The starting design was a 112-residue nanobody, modelled against a tetratricopeptide repeat-containing protein from Candidatus Chrysopegis kryptomonas. It sat against a mostly helical surface, which it met with its CDR loops and part of its framework. Nothing here was measured: the structures were generated by a model, and every effect on binding was predicted by scoring those interfaces.

Target sequence: MPKEAVKIFEKIYETYPNTKEGMNSLFMLGFIHANELNDYKKAKIYYQKFIEKYPNSELATSAKFELENLGKEPEKIIQR

Starting nanobody sequence: EVQLVESGGGLVQAGGSLRLSCVASGITISRHIMAWYRQPPGNERDWVATIFRDMEFYADSVKGRFTVSRDNAKNTLYLQMNSLEPEDTATYYCWDNRYGIWGQGTLVTVSS

Residues are numbered sequentially along each chain, not by an antibody numbering scheme. CDR2 supplied much of the initial contact. Its Phe52 lay against the target's Met28 and Phe31, its Met55 against Asn24, Phe27 and Met28, and its Phe57 across Phe9, Ile12, Asn24, Ser25 and Met28. Nearby, Ile33 of CDR1 met the target's Met28, Phe31 and Ile32, while framework Trp47 covered Ile8 and Ile12.

Polar contacts surrounded this largely hydrophobic patch. The binder's Arg53 and Lys63 formed salt bridges with the target's Glu66 and Glu21, respectively. Its Asp60 hydrogen-bonded to the target's Tyr16, and the backbone of its Tyr58 to Glu21. At the target's N-terminus, Met1 rested against the binder's Trp95 and Trp102. Each variant below carried one substitution and was compared with the parent sequence, meaning the best design up to that point.

Arg53Ser, in CDR2, was predicted to bind far worse than the starting design. Arginine had paired its positive charge with the target's Glu66, and serine is both uncharged and too short to span that distance. The variant could not be placed on the target with confidence, so the lost salt bridge is a plausible cause rather than a demonstrated one.

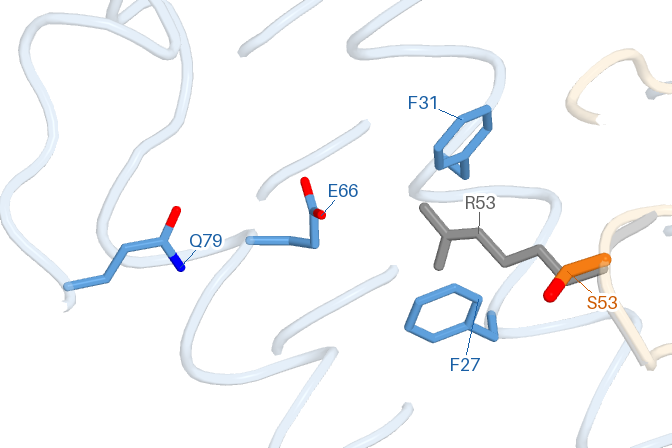
Arg53Ser beside the target's Phe27, Phe31, Glu66 and Gln79, with the old side chain in gray, the new one in orange and target residues in blue. Throughout, dashed lines are the polar contacts of just the one model drawn; a bond that most other predictions lack is treated as absent in the text.

With Asn97Arg, in CDR3, the modelled interaction became much weaker. The asparagine had only grazed the target's Met1, Pro2, Ala5 and Glu36. An arginine might seem a natural partner for that glutamate, but no reliable binding mode emerged. Its length may have been hard to accommodate, and its charge may have been unwelcome beside the target's positively charged N-terminus and Lys3.

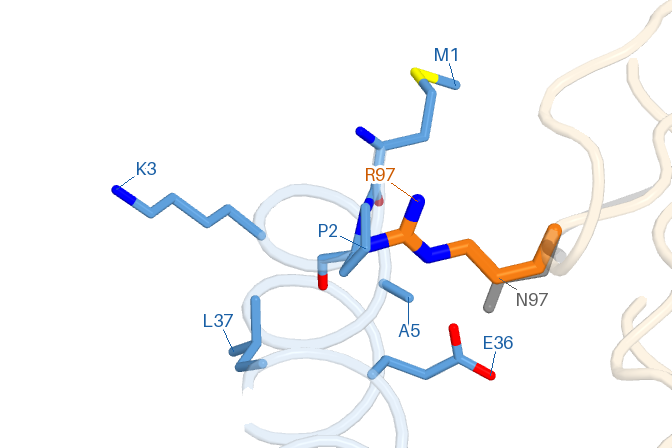
Asn97Arg laid onto the earlier design's pose, near the target's Met1, Pro2, Lys3, Ala5, Glu36 and Leu37.

Phe52Glu, in CDR2, was far inferior by the score. The phenylalanine ring had rested on the target's Met28 and Phe31, whereas the glutamate variant found no dependable position on the target. Burying a carboxylate against nonpolar side chains strips away its water without supplying a partner, which probably added to the cost of losing the ring.

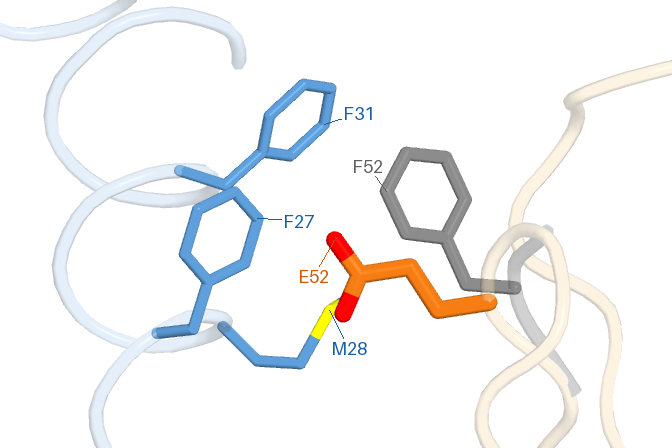
Phe52Glu overlaid on the earlier design's pose, with the target's Phe27, Met28 and Phe31.

Phe52Ile was also predicted to bind much worse, and its placement was likewise uncertain. Isoleucine is hydrophobic, so unwanted charge cannot explain both results at this position. Together they suggest that the target's Met28 and Phe31 needed the reach and flat face of an aromatic ring, which a shorter, branched side chain could not supply.

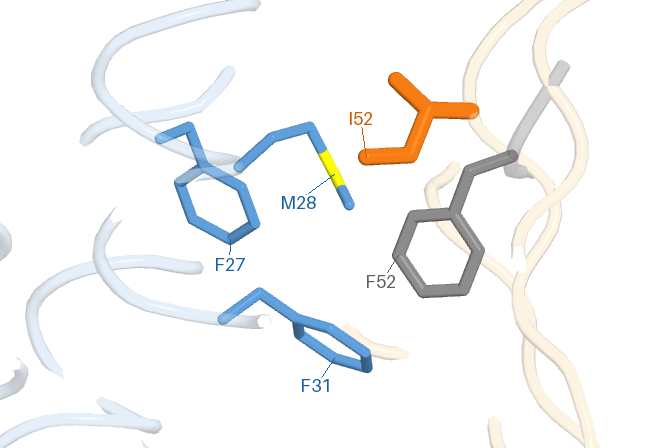
Phe52Ile and the target's Phe27, Met28 and Phe31.

Phe57Leu, further along CDR2, greatly weakened the modelled interaction. Phenylalanine had spanned a broad site, from the target's Phe9 and Ile12 on one helix to Asn24, Ser25 and Met28 on the next. With leucine there was no trustworthy model of the complex. The smaller side chain presumably filled too little of this space, and the starting design remained the parent sequence.

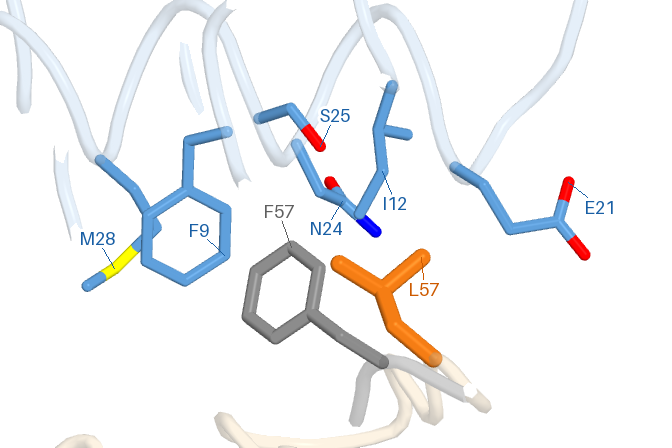
Phe57Leu among the target's Phe9, Ile12, Glu21, Asn24, Ser25 and Met28.

Trp95Tyr, in CDR3, was superior by the score. Tryptophan had simply leaned on the target's Met1, while tyrosine made a hydrogen bond to that residue's backbone. The binder's Asn97 also gained a hydrogen bond to the target's Glu36. A slimmer ring with a hydroxyl at its tip seems to have suited the exposed backbone at the chain's end, and may have let the neighbouring loop settle closer. This variant became the parent sequence.

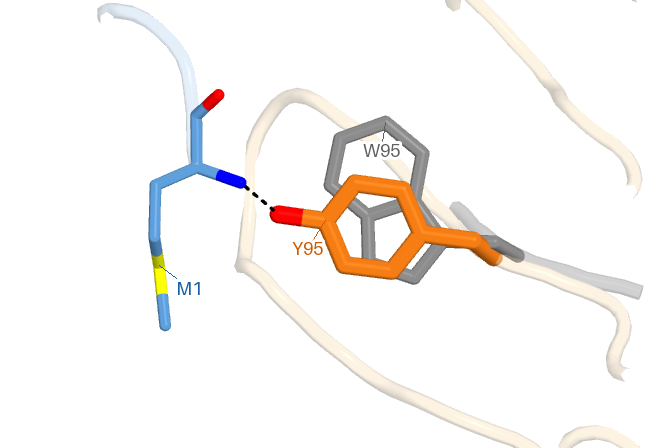
Trp95Tyr next to the target's Met1.

Phe57Trp, made on that new parent, was predicted to bind better. Phenylalanine had by then been touching the target's Glu21 as well as Phe9, Ile12, Asn24, Ser25 and Met28. Tryptophan kept nearly all this packing and added hydrogen bonds to Ser25 and the backbone of Glu21. Its indole offers a larger surface and an NH donor, an apparently good match for a site with both nonpolar and polar walls.

The gain came despite losses elsewhere. The binder's Ile33 no longer touched the target's Phe31, and Tyr58 and Lys63 gave up their hydrogen bond and salt bridge to Glu21. Phe57Trp was carried forward alongside Trp95Tyr.

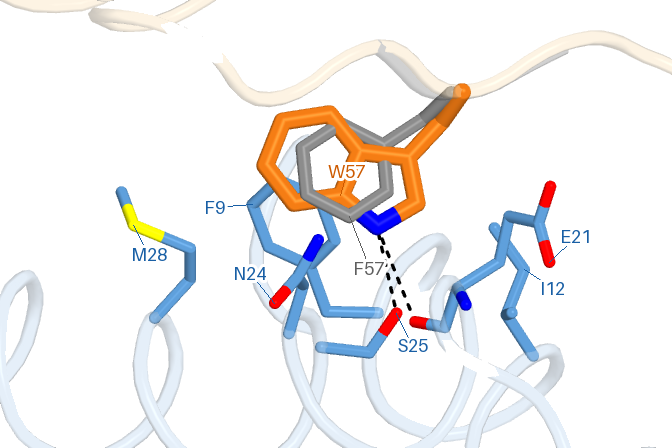
Phe57Trp with the target's Phe9, Ile12, Glu21, Asn24, Ser25 and Met28.

Arg98Tyr, in CDR3, made the modelled interaction weaker. Arginine had lain against the target's Glu36, which tyrosine hardly reached. A long, flexible, positive side chain probably suited that acidic neighbour better than a rigid, neutral ring, although no salt bridge had been evident. Extra packing between the binder's Asp60 and the target's Tyr16 did not make up the difference.

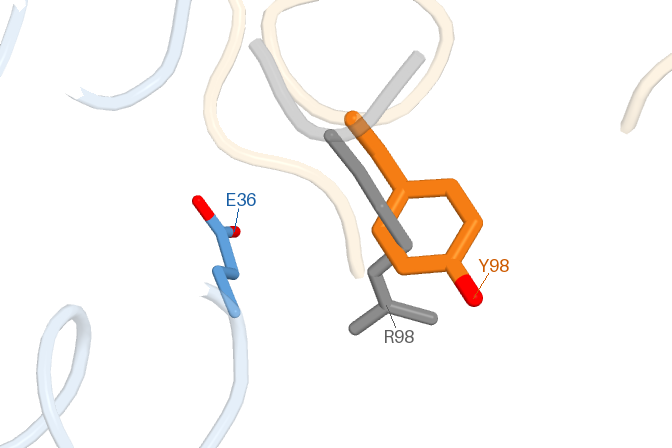
Arg98Tyr beside the target's Glu36.

Met55Tyr, in CDR2, was predicted to bind far worse. In the parent sequence, methionine fitted against the target's Asn24 and Met28, but the tyrosine variant yielded no convincing complex. Methionine is unbranched and can bend to follow a surface, so a stiff, bulky ring may have been unable to occupy the same space.

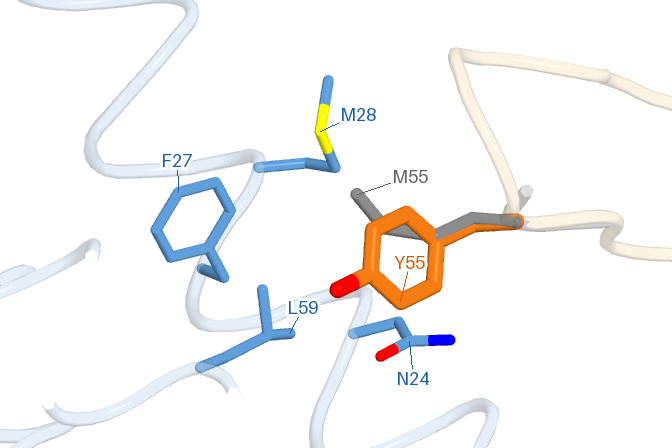
Met55Tyr placed on the earlier design's pose, with the target's Asn24, Phe27, Met28 and Leu59.

Met55Asn, too, was much inferior by the score, and left the binding mode unresolved. Excess bulk was an unlikely explanation here, since asparagine is shorter than methionine. It is also polar, and probably could not replace the nonpolar contact with the target's Met28. Methionine stayed in the parent sequence.

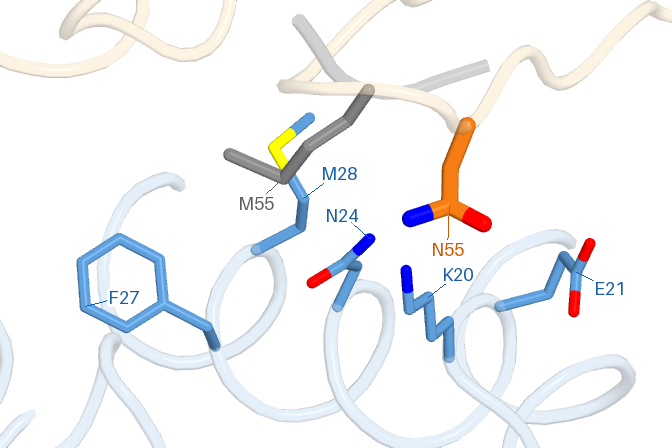
Met55Asn near the target's Lys20, Glu21, Asn24, Phe27 and Met28.

Arg31Lys, in CDR1, left predicted binding about the same. In the parent's model, arginine formed a salt bridge with the target's Glu75, while lysine kept the charge but made no lasting contact. That bridge therefore appeared to contribute little, as is common for ion pairs exposed to water at the edge of an interface. The substitution was not adopted.

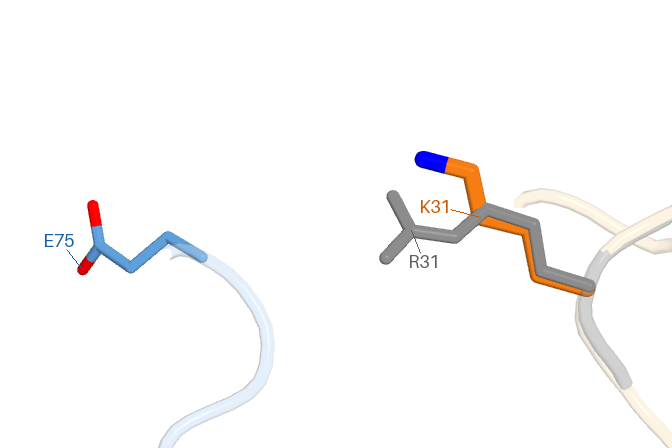
Arg31Lys and the target's Glu75.

Asn97Ser was predicted to bind worse. Asparagine had been hydrogen-bonding to the target's Glu36, and serine merely brushed Met1, Pro2, Ala5 and Glu36. Although serine can form hydrogen bonds, it was probably too short to make a useful one from this position.

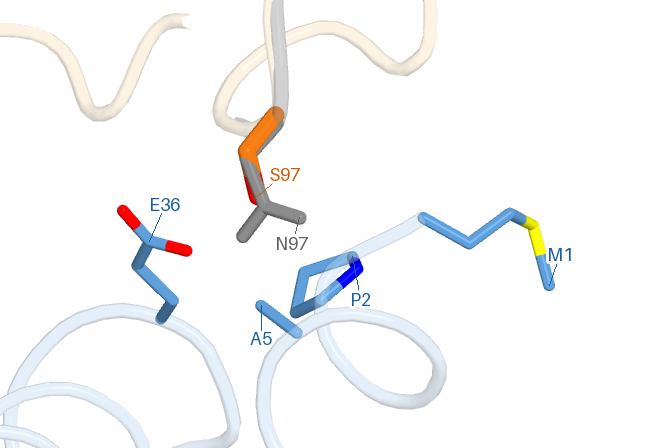
Asn97Ser with the target's Met1, Pro2, Ala5 and Glu36.

With Trp57Ile, the modelled interaction grew far weaker. Isoleucine still touched the target's Phe9, Glu21, Asn24, Ser25 and Met28, but it lost Ile12 and the hydrogen bonds tryptophan had made. Packing gained elsewhere, by the binder's Ile33 on Phe31, Thr50 on Phe9 and Lys63 on Glu21, did not compensate. As with leucine, the likely lesson was that this site needed a large ring, and that touching most of the same residues did not amount to filling it.

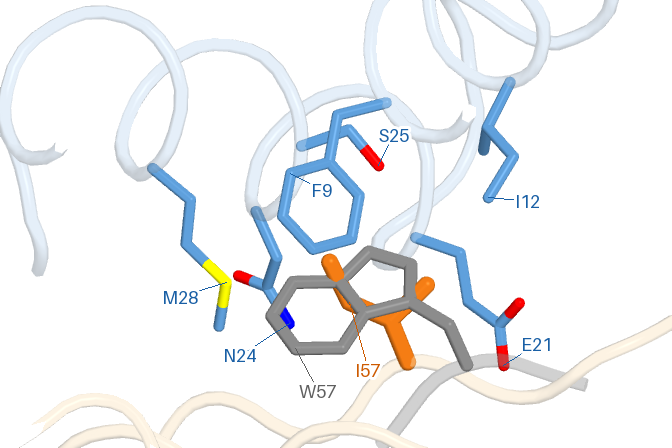
Trp57Ile among the target's Phe9, Ile12, Glu21, Asn24, Ser25 and Met28.

Asn97Asp was superior by the score. In place of asparagine's hydrogen bond to the target's Glu36, aspartate packed against Lys3 and Ala5 and hydrogen-bonded to the backbone of Glu4 and Ala5. The binder's own backbone, at both Asp97 and Arg98, also formed hydrogen bonds to Lys3.

The target's Glu4 and Ala5 lie at the start of a helix, where backbone NH groups lack their usual partners and a negative charge is favourable. Aspartate appeared to cap this helix end, which evidently outweighed sitting near the like-charged Glu36. That reading also fits the other variants here, since arginine was long and oppositely charged, and serine was short and neutral. Asn97Asp joined the parent sequence.

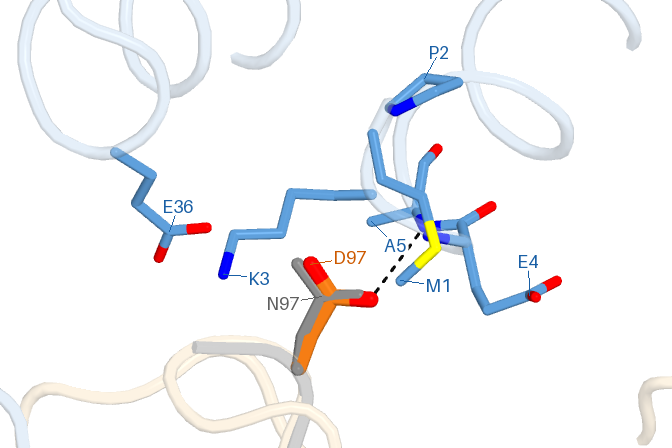
Asn97Asp beside the target's Met1, Pro2, Lys3, Glu4, Ala5 and Glu36.

Met55Thr was predicted to bind much worse than this updated parent. Methionine now reached the target's Leu59 in addition to Asn24 and Met28, whereas the threonine variant could not be positioned reliably. Short, branched and partly polar, threonine probably could not stretch across these residues.

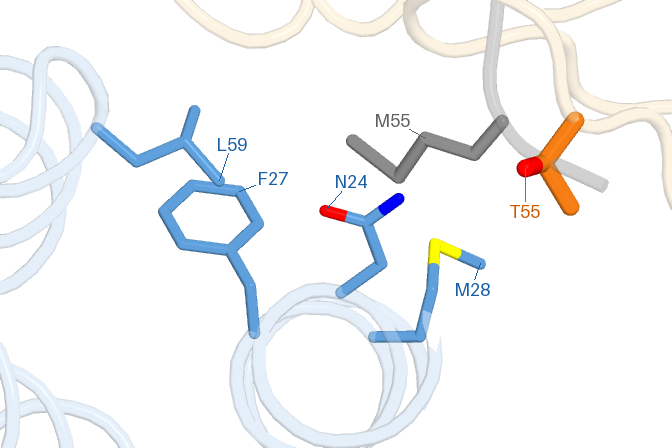
Met55Thr with the target's Asn24, Phe27, Met28 and Leu59.

Met55Phe weakened the modelled interaction greatly. Phenylalanine retained contact with the target's Asn24 and Leu59 but lost Met28, and the nanobody shifted on the target. Hydrophobicity alone was thus not enough. Taken with tyrosine, asparagine and threonine, this suggests that the position depended on methionine's combination of length, flexibility and nonpolar surface.

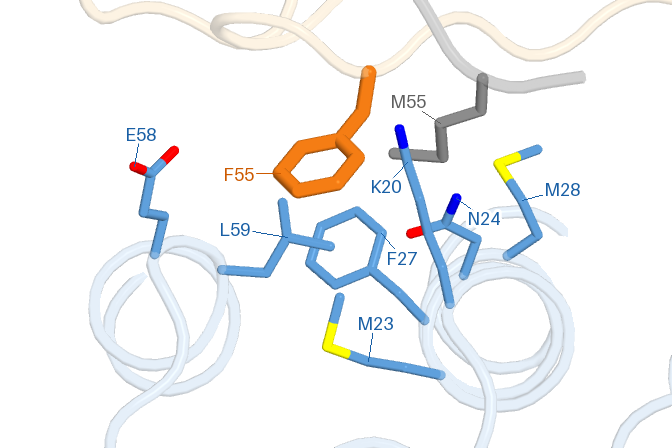
Met55Phe near the target's Lys20, Met23, Asn24, Phe27, Met28, Glu58 and Leu59.

The best design overall combined Phe57Trp, Trp95Tyr and Asn97Asp. It was predicted to bind far better than the starting design, and its interface was modelled with confidence. In that model Tyr95 packed against the target's Glu4, so its earlier hydrogen bond to Met1 was not a fixed feature.

Final nanobody sequence: EVQLVESGGGLVQAGGSLRLSCVASGITISRHIMAWYRQPPGNERDWVATIFRDMEWYADSVKGRFTVSRDNAKNTLYLQMNSLEPEDTATYYCYDDRYGIWGQGTLVTVSS

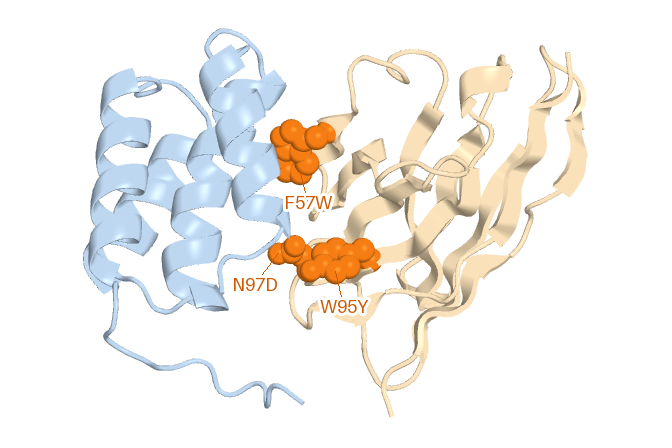
The whole final complex, with the target in pale blue, the binder in pale orange and the side chains that differ from the start as orange spheres.

For this target, the predictions favor a closely fitted hydrophobic core around its Met28. On the binder, that means tryptophan at 57 to fill the site beside Phe9 and Ile12 while hydrogen-bonding to Glu21 and Ser25, phenylalanine at 52 against Met28 and Phe31, and flexible methionine at 55 across Asn24, Met28 and Leu59. The binder's Ile33, Trp47 and Asp60 supported this core in the models, though they were never varied. At the target's N-terminal helix, the predictions favor aspartate at binder position 97 to meet the exposed backbone, tyrosine at 95, and arginine at 98 beside Glu36. Arginine also appeared worth keeping at 53, although its salt bridge was not among the final model's main contacts, while 31 accepted either arginine or lysine.

The changes the predictions disfavor are smaller aliphatic side chains at 52 or 57, a buried negative charge at 52, rings or short polar residues at 55, serine at 53, tyrosine at 98, and either a long positive side chain or a very short one at 97.